The target is a DUF86 domain-containing protein from Metallosphaera.

Target sequence: MEFREYYSILENASRLTMEDYMANENIRKQVRHAIGQMLRILFEVGRSLVDGDGDELMWNLMKKGYLQAPLVQEILDVITLYKSGSDEMIYVSLVRIMEDIEEAYLMLKGFASRKIS

Starting minibinder sequence: ETAKELVLETLERAQRLDREVRRQVYVIVRAAFAAMARARERGEGRPDSPAMQRIARGLRPTLAFVRRRLA

This is the structural model for those sequences.
């Protein structure tokens, strides 16, 4: 599964030391790509429920009750890290990033399957 | 230790905590980031500024808590 493959990249990277992560440009590039793809997949499911893109989409999901405010704040932080975070900040946040995106994704996917009516 | 260094060390160690405890740590770190951003807007963004040193002092108990939970 595509989402699970990206999740595994983050999980494996989180097991490295900071030193090994920072020394391996290929892994750092893979991680950034995986985060971007996980966010893309999350946003695709979110757009099936409400209008918007990026931050606006996340706020609209909160307003309609699909996601709770604490989780929306975590995803907004992840978007900021993805856009402008240093490799060091991304590394120390990998477990946060993978777990928060997964939680949001699974919640939205559940709503999307019920919203077919 | 600078506020930036304390944030990085706290976050790195916090990744090994249980999810619920880890999220409590993230709330504290987010507040520290916000304070650091406000200090930079006031021209107090140097690591040795009084504002940044105050933020660093505020983070030390959180790092100590994380270290104890992982011991």
């Amino acid at each position: 599964m595509e989402f699970r493959e990206y999740y595994s990249i983050l999980e494996n990277a989180s097991r490295l030391t900071m030193e090994d992560y920072m020394a391996n440009e290929n892994i750092r590039k893979q991680v950034r790509h995986a985060i971007g793809q996980m966010l893309r997949i999350l946003f695709e499911v979110g757009r099936s429920l409400v209008d918007g893109d990026g931050d606006e989409l996340m706020w609209n999901l909160m307003k309609k009750g699909y996601l709770q405010a604490p989780l929306v704040q975590e995803i907004l932080d992840v978007i900021t890290l993805y856009k402008s975070g240093s490799d060091e900040m991304i590394y120390v946040s990998l477990v946060r990033i993978m777990e928060d995106i997964e939680e949001a994704y699974l919640m939205l996917k559940g709503f999307a399957s019920r919203k077919i009516s | 230790e600078t506020a930036k260094e304390l944030v990085l060390e706290t976050l790195e160690r916090a990744q090994r905590l249980d999810r619920e405890v880890r999220r409590q740590v993230y709330v504290i770190v987010r507040a520290a980031f916000a304070a650091m951003a406000r200090a930079r807007e006031r021209g107090e963004g140097r690591p040795d500024s009084p504002a940044m040193q105050r933020i660093a002092r505020g983070l030390r108990p959180t790092l100590a808590f994380v270290r104890r939970r992982l011991a």

All structures here are predicted, and every binding outcome is computed from them rather than measured.

## Mutant 1

Carrying Val7→Arg, Glu12→Ile and Tyr26→Asn, the binder falls far short of the starting design in predicted binding. Originally, Val7 on binder helix 1 rests against target Met89, Glu12 against target Tyr91 and Val92, and Tyr26 on helix 2 against target Arg96. The mutant cannot be placed reliably. A charge beside the nonpolar methionine or a shorter side chain at position 26 could be responsible, and the starting design remains the running best.

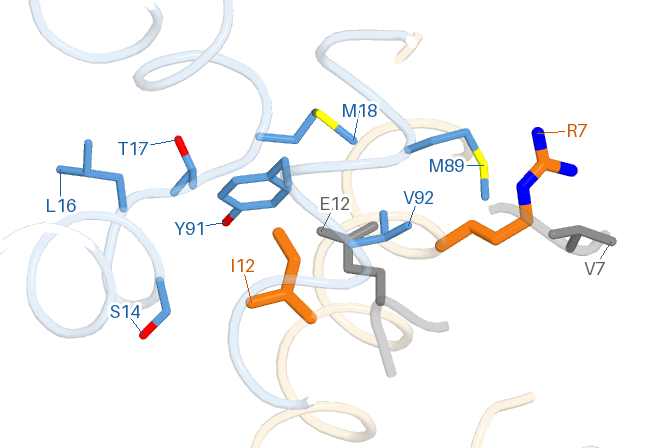
Glu12→Ile and Val7→Arg near target Met89, Tyr91 and Val92, with old side chains gray, new ones orange and target residues blue. Throughout, dashed lines are the polar contacts of just the one model drawn; the discussion ignores those that don't recur across predictions.

## Mutant 2

Gln15→Met with Arg19→Ala appears highly detrimental to predicted binding. In the running best, Gln15 hydrogen-bonds to the target backbone at Tyr91, Val92, Leu94 and Val95, while Arg19 forms a salt bridge with target Glu99. Methionine lacks the amide and alanine the charge for these interactions, which may explain why no dependable complex emerges.

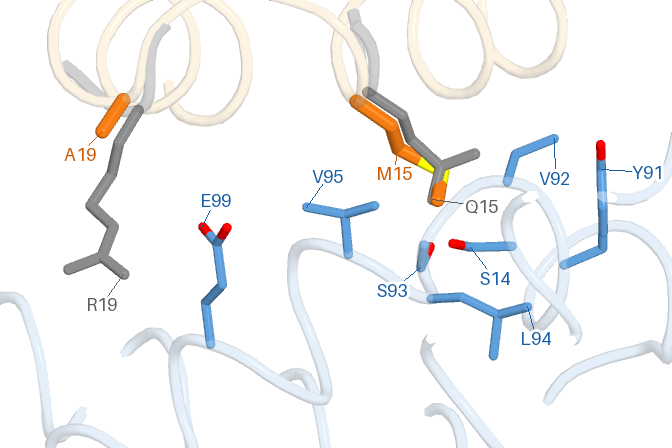
Gln15→Met and Arg19→Ala, laid onto the earlier pose, near target Tyr91 through Val95 and Glu99.

## Mutant 3

For Arg23→Val and Tyr26→Arg, the prediction is strongly unfavorable. Binder Arg23 pairs with target Asp100 and Glu103, which valine cannot do. An arginine at binder position 26 would also bring positive charge toward target Arg96, where tyrosine offers a neutral surface. Both explanations are inferences, since the mutant's position is unresolved.

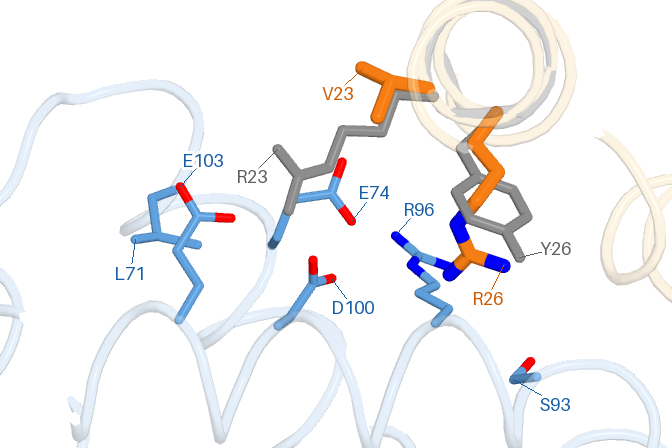
Arg23→Val and Tyr26→Arg, laid onto the earlier pose, near target Arg96, Asp100 and Glu103.

## Mutant 4

With Glu12→Ala and Phe33→Leu, the binder is predicted to outperform the running best by a wide margin. Ala12 keeps contact with target Val92 but leaves Tyr91, and Leu33 only grazes target Met89, where phenylalanine packs.

Elsewhere, binder Gln15, Arg23 and Arg30 gain packing against target Ser93, Glu74 and Asp77, respectively. Gln15 loses its hydrogen bond to target Tyr91, and binder Arg19 its packing against target Glu99. Removing a carboxylate from a nonpolar patch may help, as may removing a bulky ring, but the effects cannot be separated. Both substitutions carry forward.

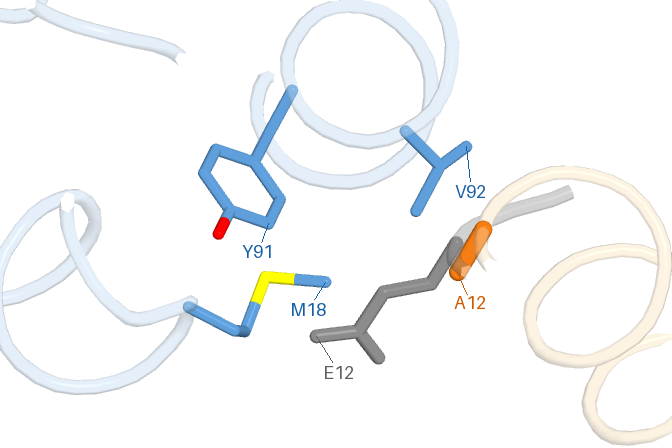
Glu12→Ala beside target Met18, Tyr91 and Val92.

## Mutant 5

Leu8→Ile, Ala12→His and Leu33→Gln together appear beneficial to modelled binding. Ile8 retains target Glu88 but gives up Met89 and Val92. His12 reaches target Tyr91 as well as Val92, and Gln33, like leucine, only brushes target Met89.

Binder Arg19 gains a hydrogen bond to the backbone of target Glu99, while the packing of Gln15 on target Ser93 and Arg23 on target Glu74 lapses. Histidine plausibly covers more of the patch than alanine without glutamate's negative charge, though its contribution is not isolated. This mutant becomes the running best.

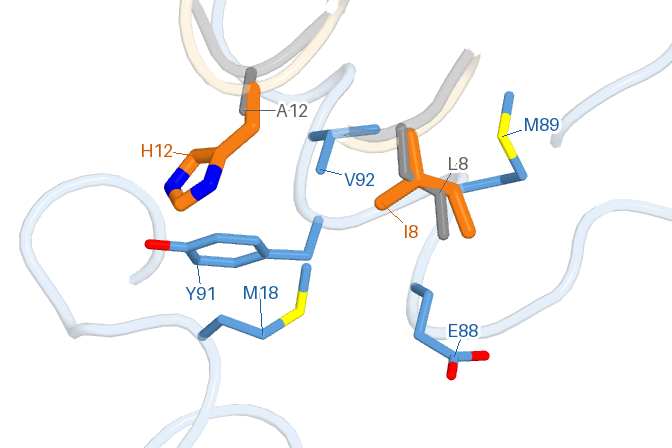
Leu8→Ile and Ala12→His beside target Glu88, Met89, Tyr91 and Val92.

## Mutant 6

Against this target, Arg19→Tyr with Tyr26→Arg is computed to be very unfavorable, and yields no trustworthy arrangement. Binder Arg19 in the running best forms salt bridges with target Glu99 and Glu103, which a neutral tyrosine cannot replace. Repulsion between binder Arg26 and target Arg96 may add to the cost.

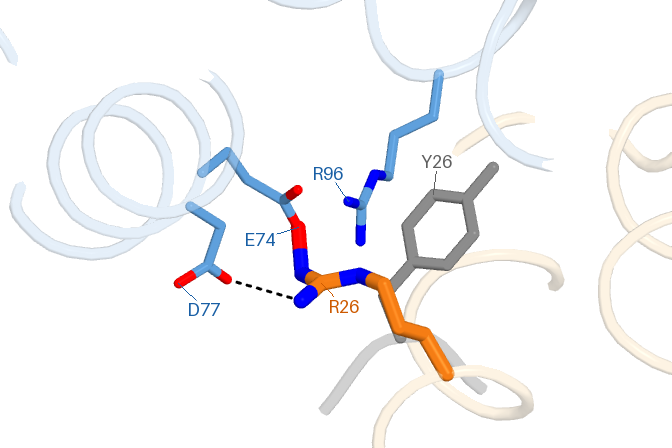
Tyr26→Arg with target Glu74, Asp77 and Arg96.

## Mutant 7

The binder bearing Tyr26→Arg, Ala34→Pro and Ala37→Lys greatly underperforms the running best in predicted binding, and its placement is uncertain. Neither alanine touches the target consistently, but proline lacks a backbone amide hydrogen and could distort helix 2. Arginine again replaces the neutral partner of target Arg96, so either fold or charge could be at fault.

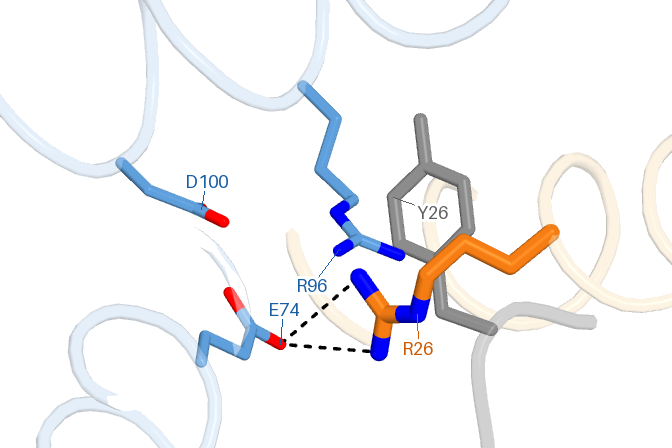
Tyr26→Arg with target Glu74, Arg96 and Asp100.

## Mutant 8

Leu11→Val with Tyr26→Gly appears severely detrimental to computed binding. Binder Leu11 spans target Met89 and Val92, whereas the shorter valine reaches only Val92. Gly26 has no side chain to lay against target Arg96. Binder Gln15 picks up target Ser93, but Arg19 loses its hydrogen bond to target Glu99. Thinner packing on both helices is a likely cause, perhaps compounded by glycine's low helix propensity.

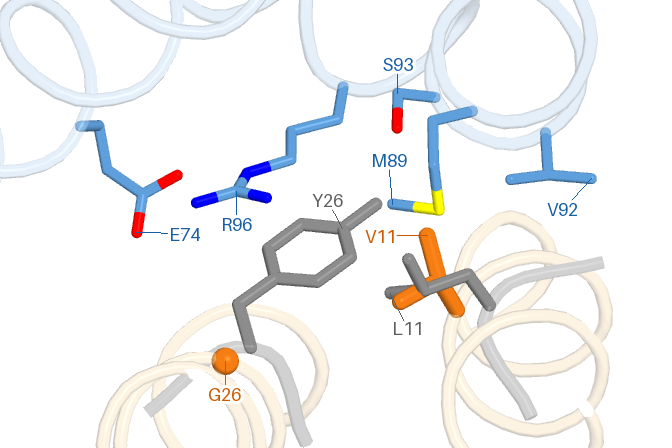
Leu11→Val and Tyr26→Gly near target Met89, Val92 and Arg96.

## Mutant 9

For Gln15→Tyr and Tyr26→Val, the predicted effect is sharply unfavorable, with no convincing docked structure. Binder Gln15 fits against target Val92 and Val95 and hydrogen-bonds to the backbone of Leu94 and Val95, a geometry that a bulky ring probably cannot copy. The short, branched Val26 may also fail to reach target Arg96.

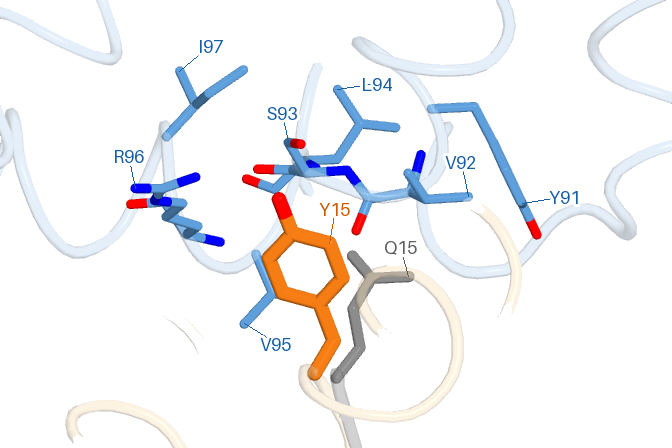
Gln15→Tyr, laid onto the earlier pose, beside target Tyr91 through Ile97.

## Mutant 10

Carrying Gln15→Phe, Arg30→His and Gln33→Leu, the binder is predicted to trail the running best badly, and finds no settled position. Phenylalanine cannot supply the side-chain hydrogen bonds of Gln15. Histidine, short and mostly neutral, is a poor replacement in the salt bridges from binder Arg30 to target Glu74 and Asp77. Leu33, already tolerated in mutant 4, is the least likely cause.

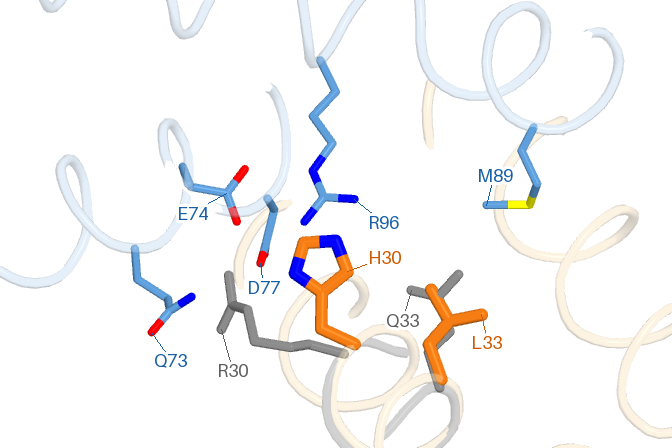
Arg30→His and Gln33→Leu, laid onto the earlier pose, near target Glu74, Asp77 and Met89.

## Mutant 11

Ile8→Leu with Tyr26→Met appears beneficial to predicted binding. Leu8 recovers target Met89 and Val92 while keeping Glu88, and Met26 takes over the packing against target Arg96. Binder Arg22 adds contact with that arginine and a salt bridge to target Asp100, and Gln15 regains target Ser93. Binder Arg19 gives up its hydrogen bond to target Glu99, and Arg30 its packing against target Asp77.

Position 26 evidently needs no aromatic ring, and a long, uncharged side chain may suffice. The gain could come from either substitution, and both enter the running best.

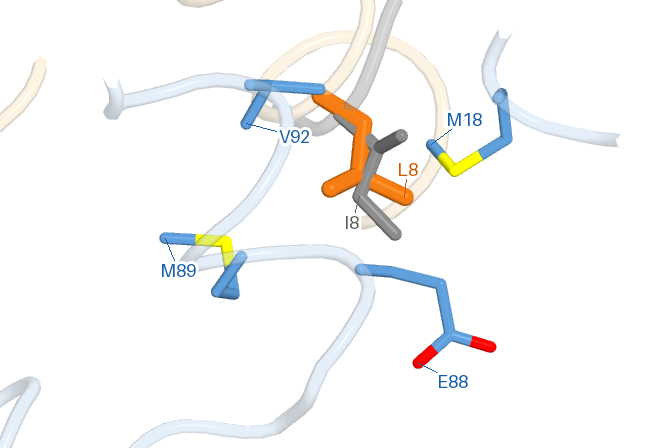
Ile8→Leu beside target Glu88, Met89 and Val92.

## Mutant 12

For His12→Tyr and Arg69→Leu, the computed verdict is unfavorable. Tyr12 touches target Tyr91 and Val92 just as histidine does, and position 69, on binder helix 3, has no stable target contact in either form. Binder Arg30 even regains packing against target Asp77. The contacts do not explain the decline, and neither substitution is kept.

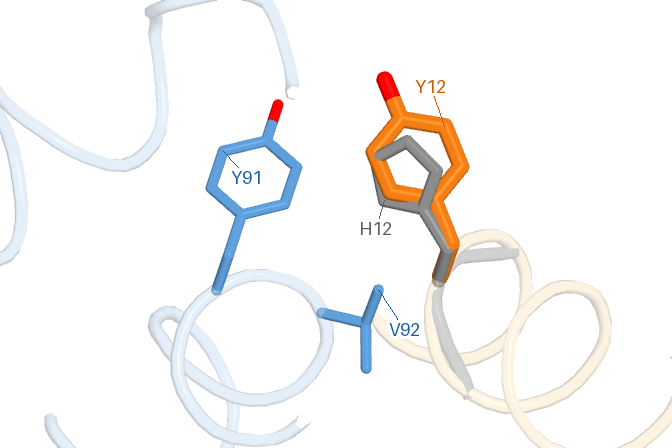
His12→Tyr beside target Tyr91 and Val92.

## Mutant 13

With Leu11→Met, Arg22→Trp and Arg30→Gln, the binder falls far below the running best in modelled binding and cannot be docked with confidence. Neutral replacements forfeit the salt bridges from binder Arg22 to target Glu99 and Asp100, and from binder Arg30 to target Glu74 and Asp77. That loss is a plausible cause, although Met11 may also fit target Met89 and Val92 less well than leucine.

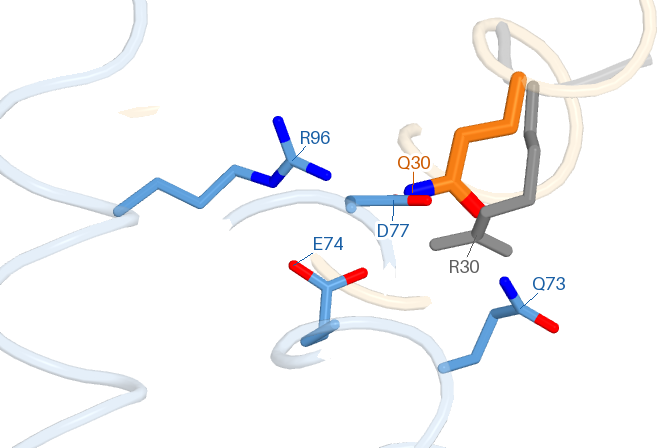
Arg30→Gln, laid onto the earlier pose, near target Gln73, Glu74, Asp77 and Arg96.

## Mutant 14

Gly58→Pro with Arg69→Lys appears inconsequential for predicted binding. Both positions lie on binder helix 3 and make no lasting target contact before or after, which probably explains the similar result. The running best is unchanged.

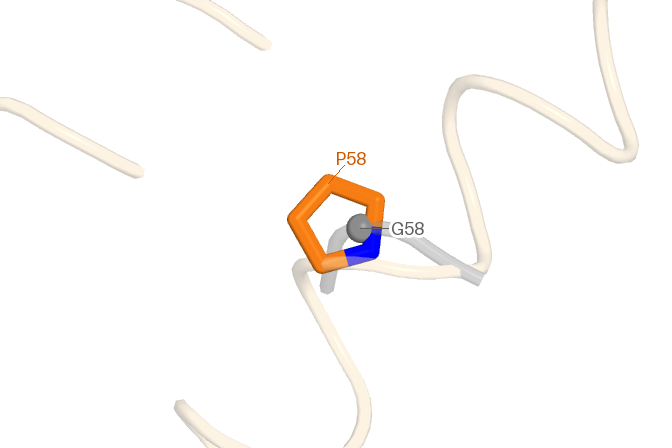
Gly58→Pro, with no target residue close enough to be drawn.

## Mutant 15

Toward this target, Arg23→His with Arg30→Tyr is predicted to be strongly unfavorable. His23 touches target Pro70 and hydrogen-bonds to Glu74, but lacks arginine's salt bridges to Asp100 and Glu103. Tyr30 merely rests on target Asp77, where arginine pairs with Glu74 and Asp77.

Binder Lys4, Arg19 and Arg22 form new salt bridges with target Glu88, Asp100 and Glu74, respectively, yet both arginines release target Glu99 and binder His12 leaves target Tyr91. The rearranged pairs apparently do not make up for the original network.

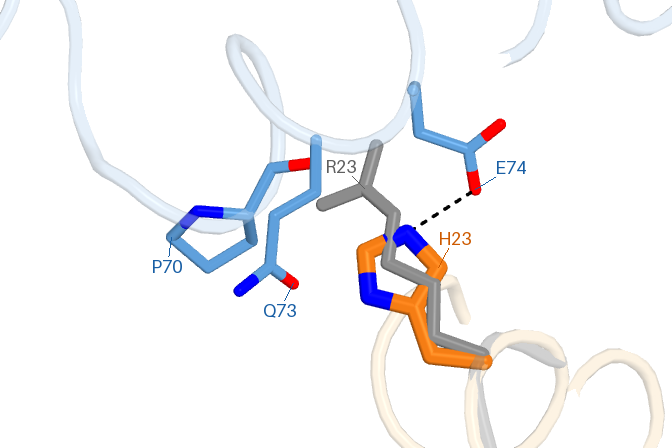
Arg23→His near target Pro70, Gln73 and Glu74, with the old binder laid onto the new pose.

## Mutant 16

The binder carrying Arg22→Phe, Arg23→Lys and Arg30→His is expected to bind less well than the running best. It also sits differently: Phe22 lies against target Gly110, Phe111 and Arg114, His30 hydrogen-bonds to target Gln68, and Lys23 has no regular partner. The salt bridges of the replaced arginines are gone, suggesting that they help set the binder's location. These substitutions are not retained.

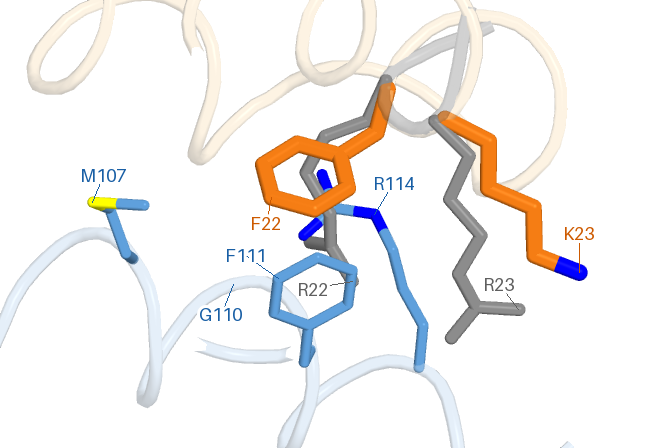
Arg22→Phe and Arg23→Lys with target Met107, Gly110, Phe111 and Arg114, the old binder laid onto the new pose.

## What the target favors

The best design overall is mutant 11, predicted to bind far better than the start, from which it differs by Glu12→His, Tyr26→Met and Phe33→Gln.

Final sequence: ETAKELVLETLHRAQRLDREVRRQVMVIVRAAQAAMARARERGEGRPDSPAMQRIARGLRPTLAFVRRRLA

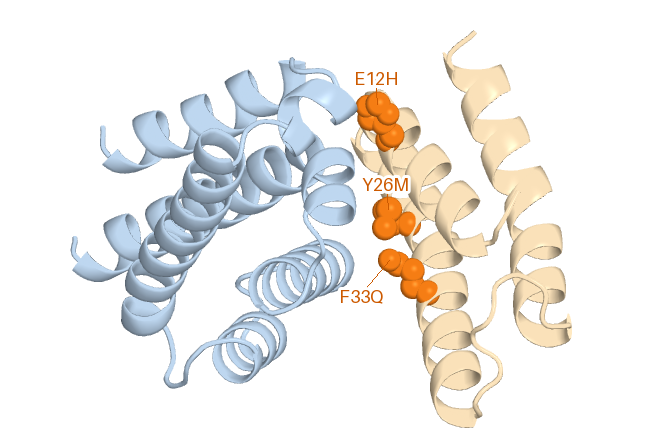
The final complex, with the target pale blue, the binder pale orange and side chains that differ from the start as orange spheres.

On binder helix 1, the predictions favor leucines at positions 8 and 11 to cover target Met89 and Val92, and histidine at 12 against target Tyr91 and Val92. Position 15 favors glutamine, whose amide hydrogen-bonds to the target backbone at Val92, Leu94 and Val95.

On helix 2, they favor arginines at 19, 22 and 23 facing target Glu99, Asp100 and Glu103, and at 30 facing target Glu74 and Asp77. Amid these acids, target Arg96 suits a sizeable neutral partner at binder position 26, such as methionine or tyrosine. Position 33 needs no large hydrophobic group.

Because the substitutions come in combinations, individual preferences remain inferences. Taken together, the predictions argue against charges facing the nonpolar patch, hydrophobic or aromatic replacements for Gln15, small or positive residues at 26, proline within helix 2, and loss of the interface arginines.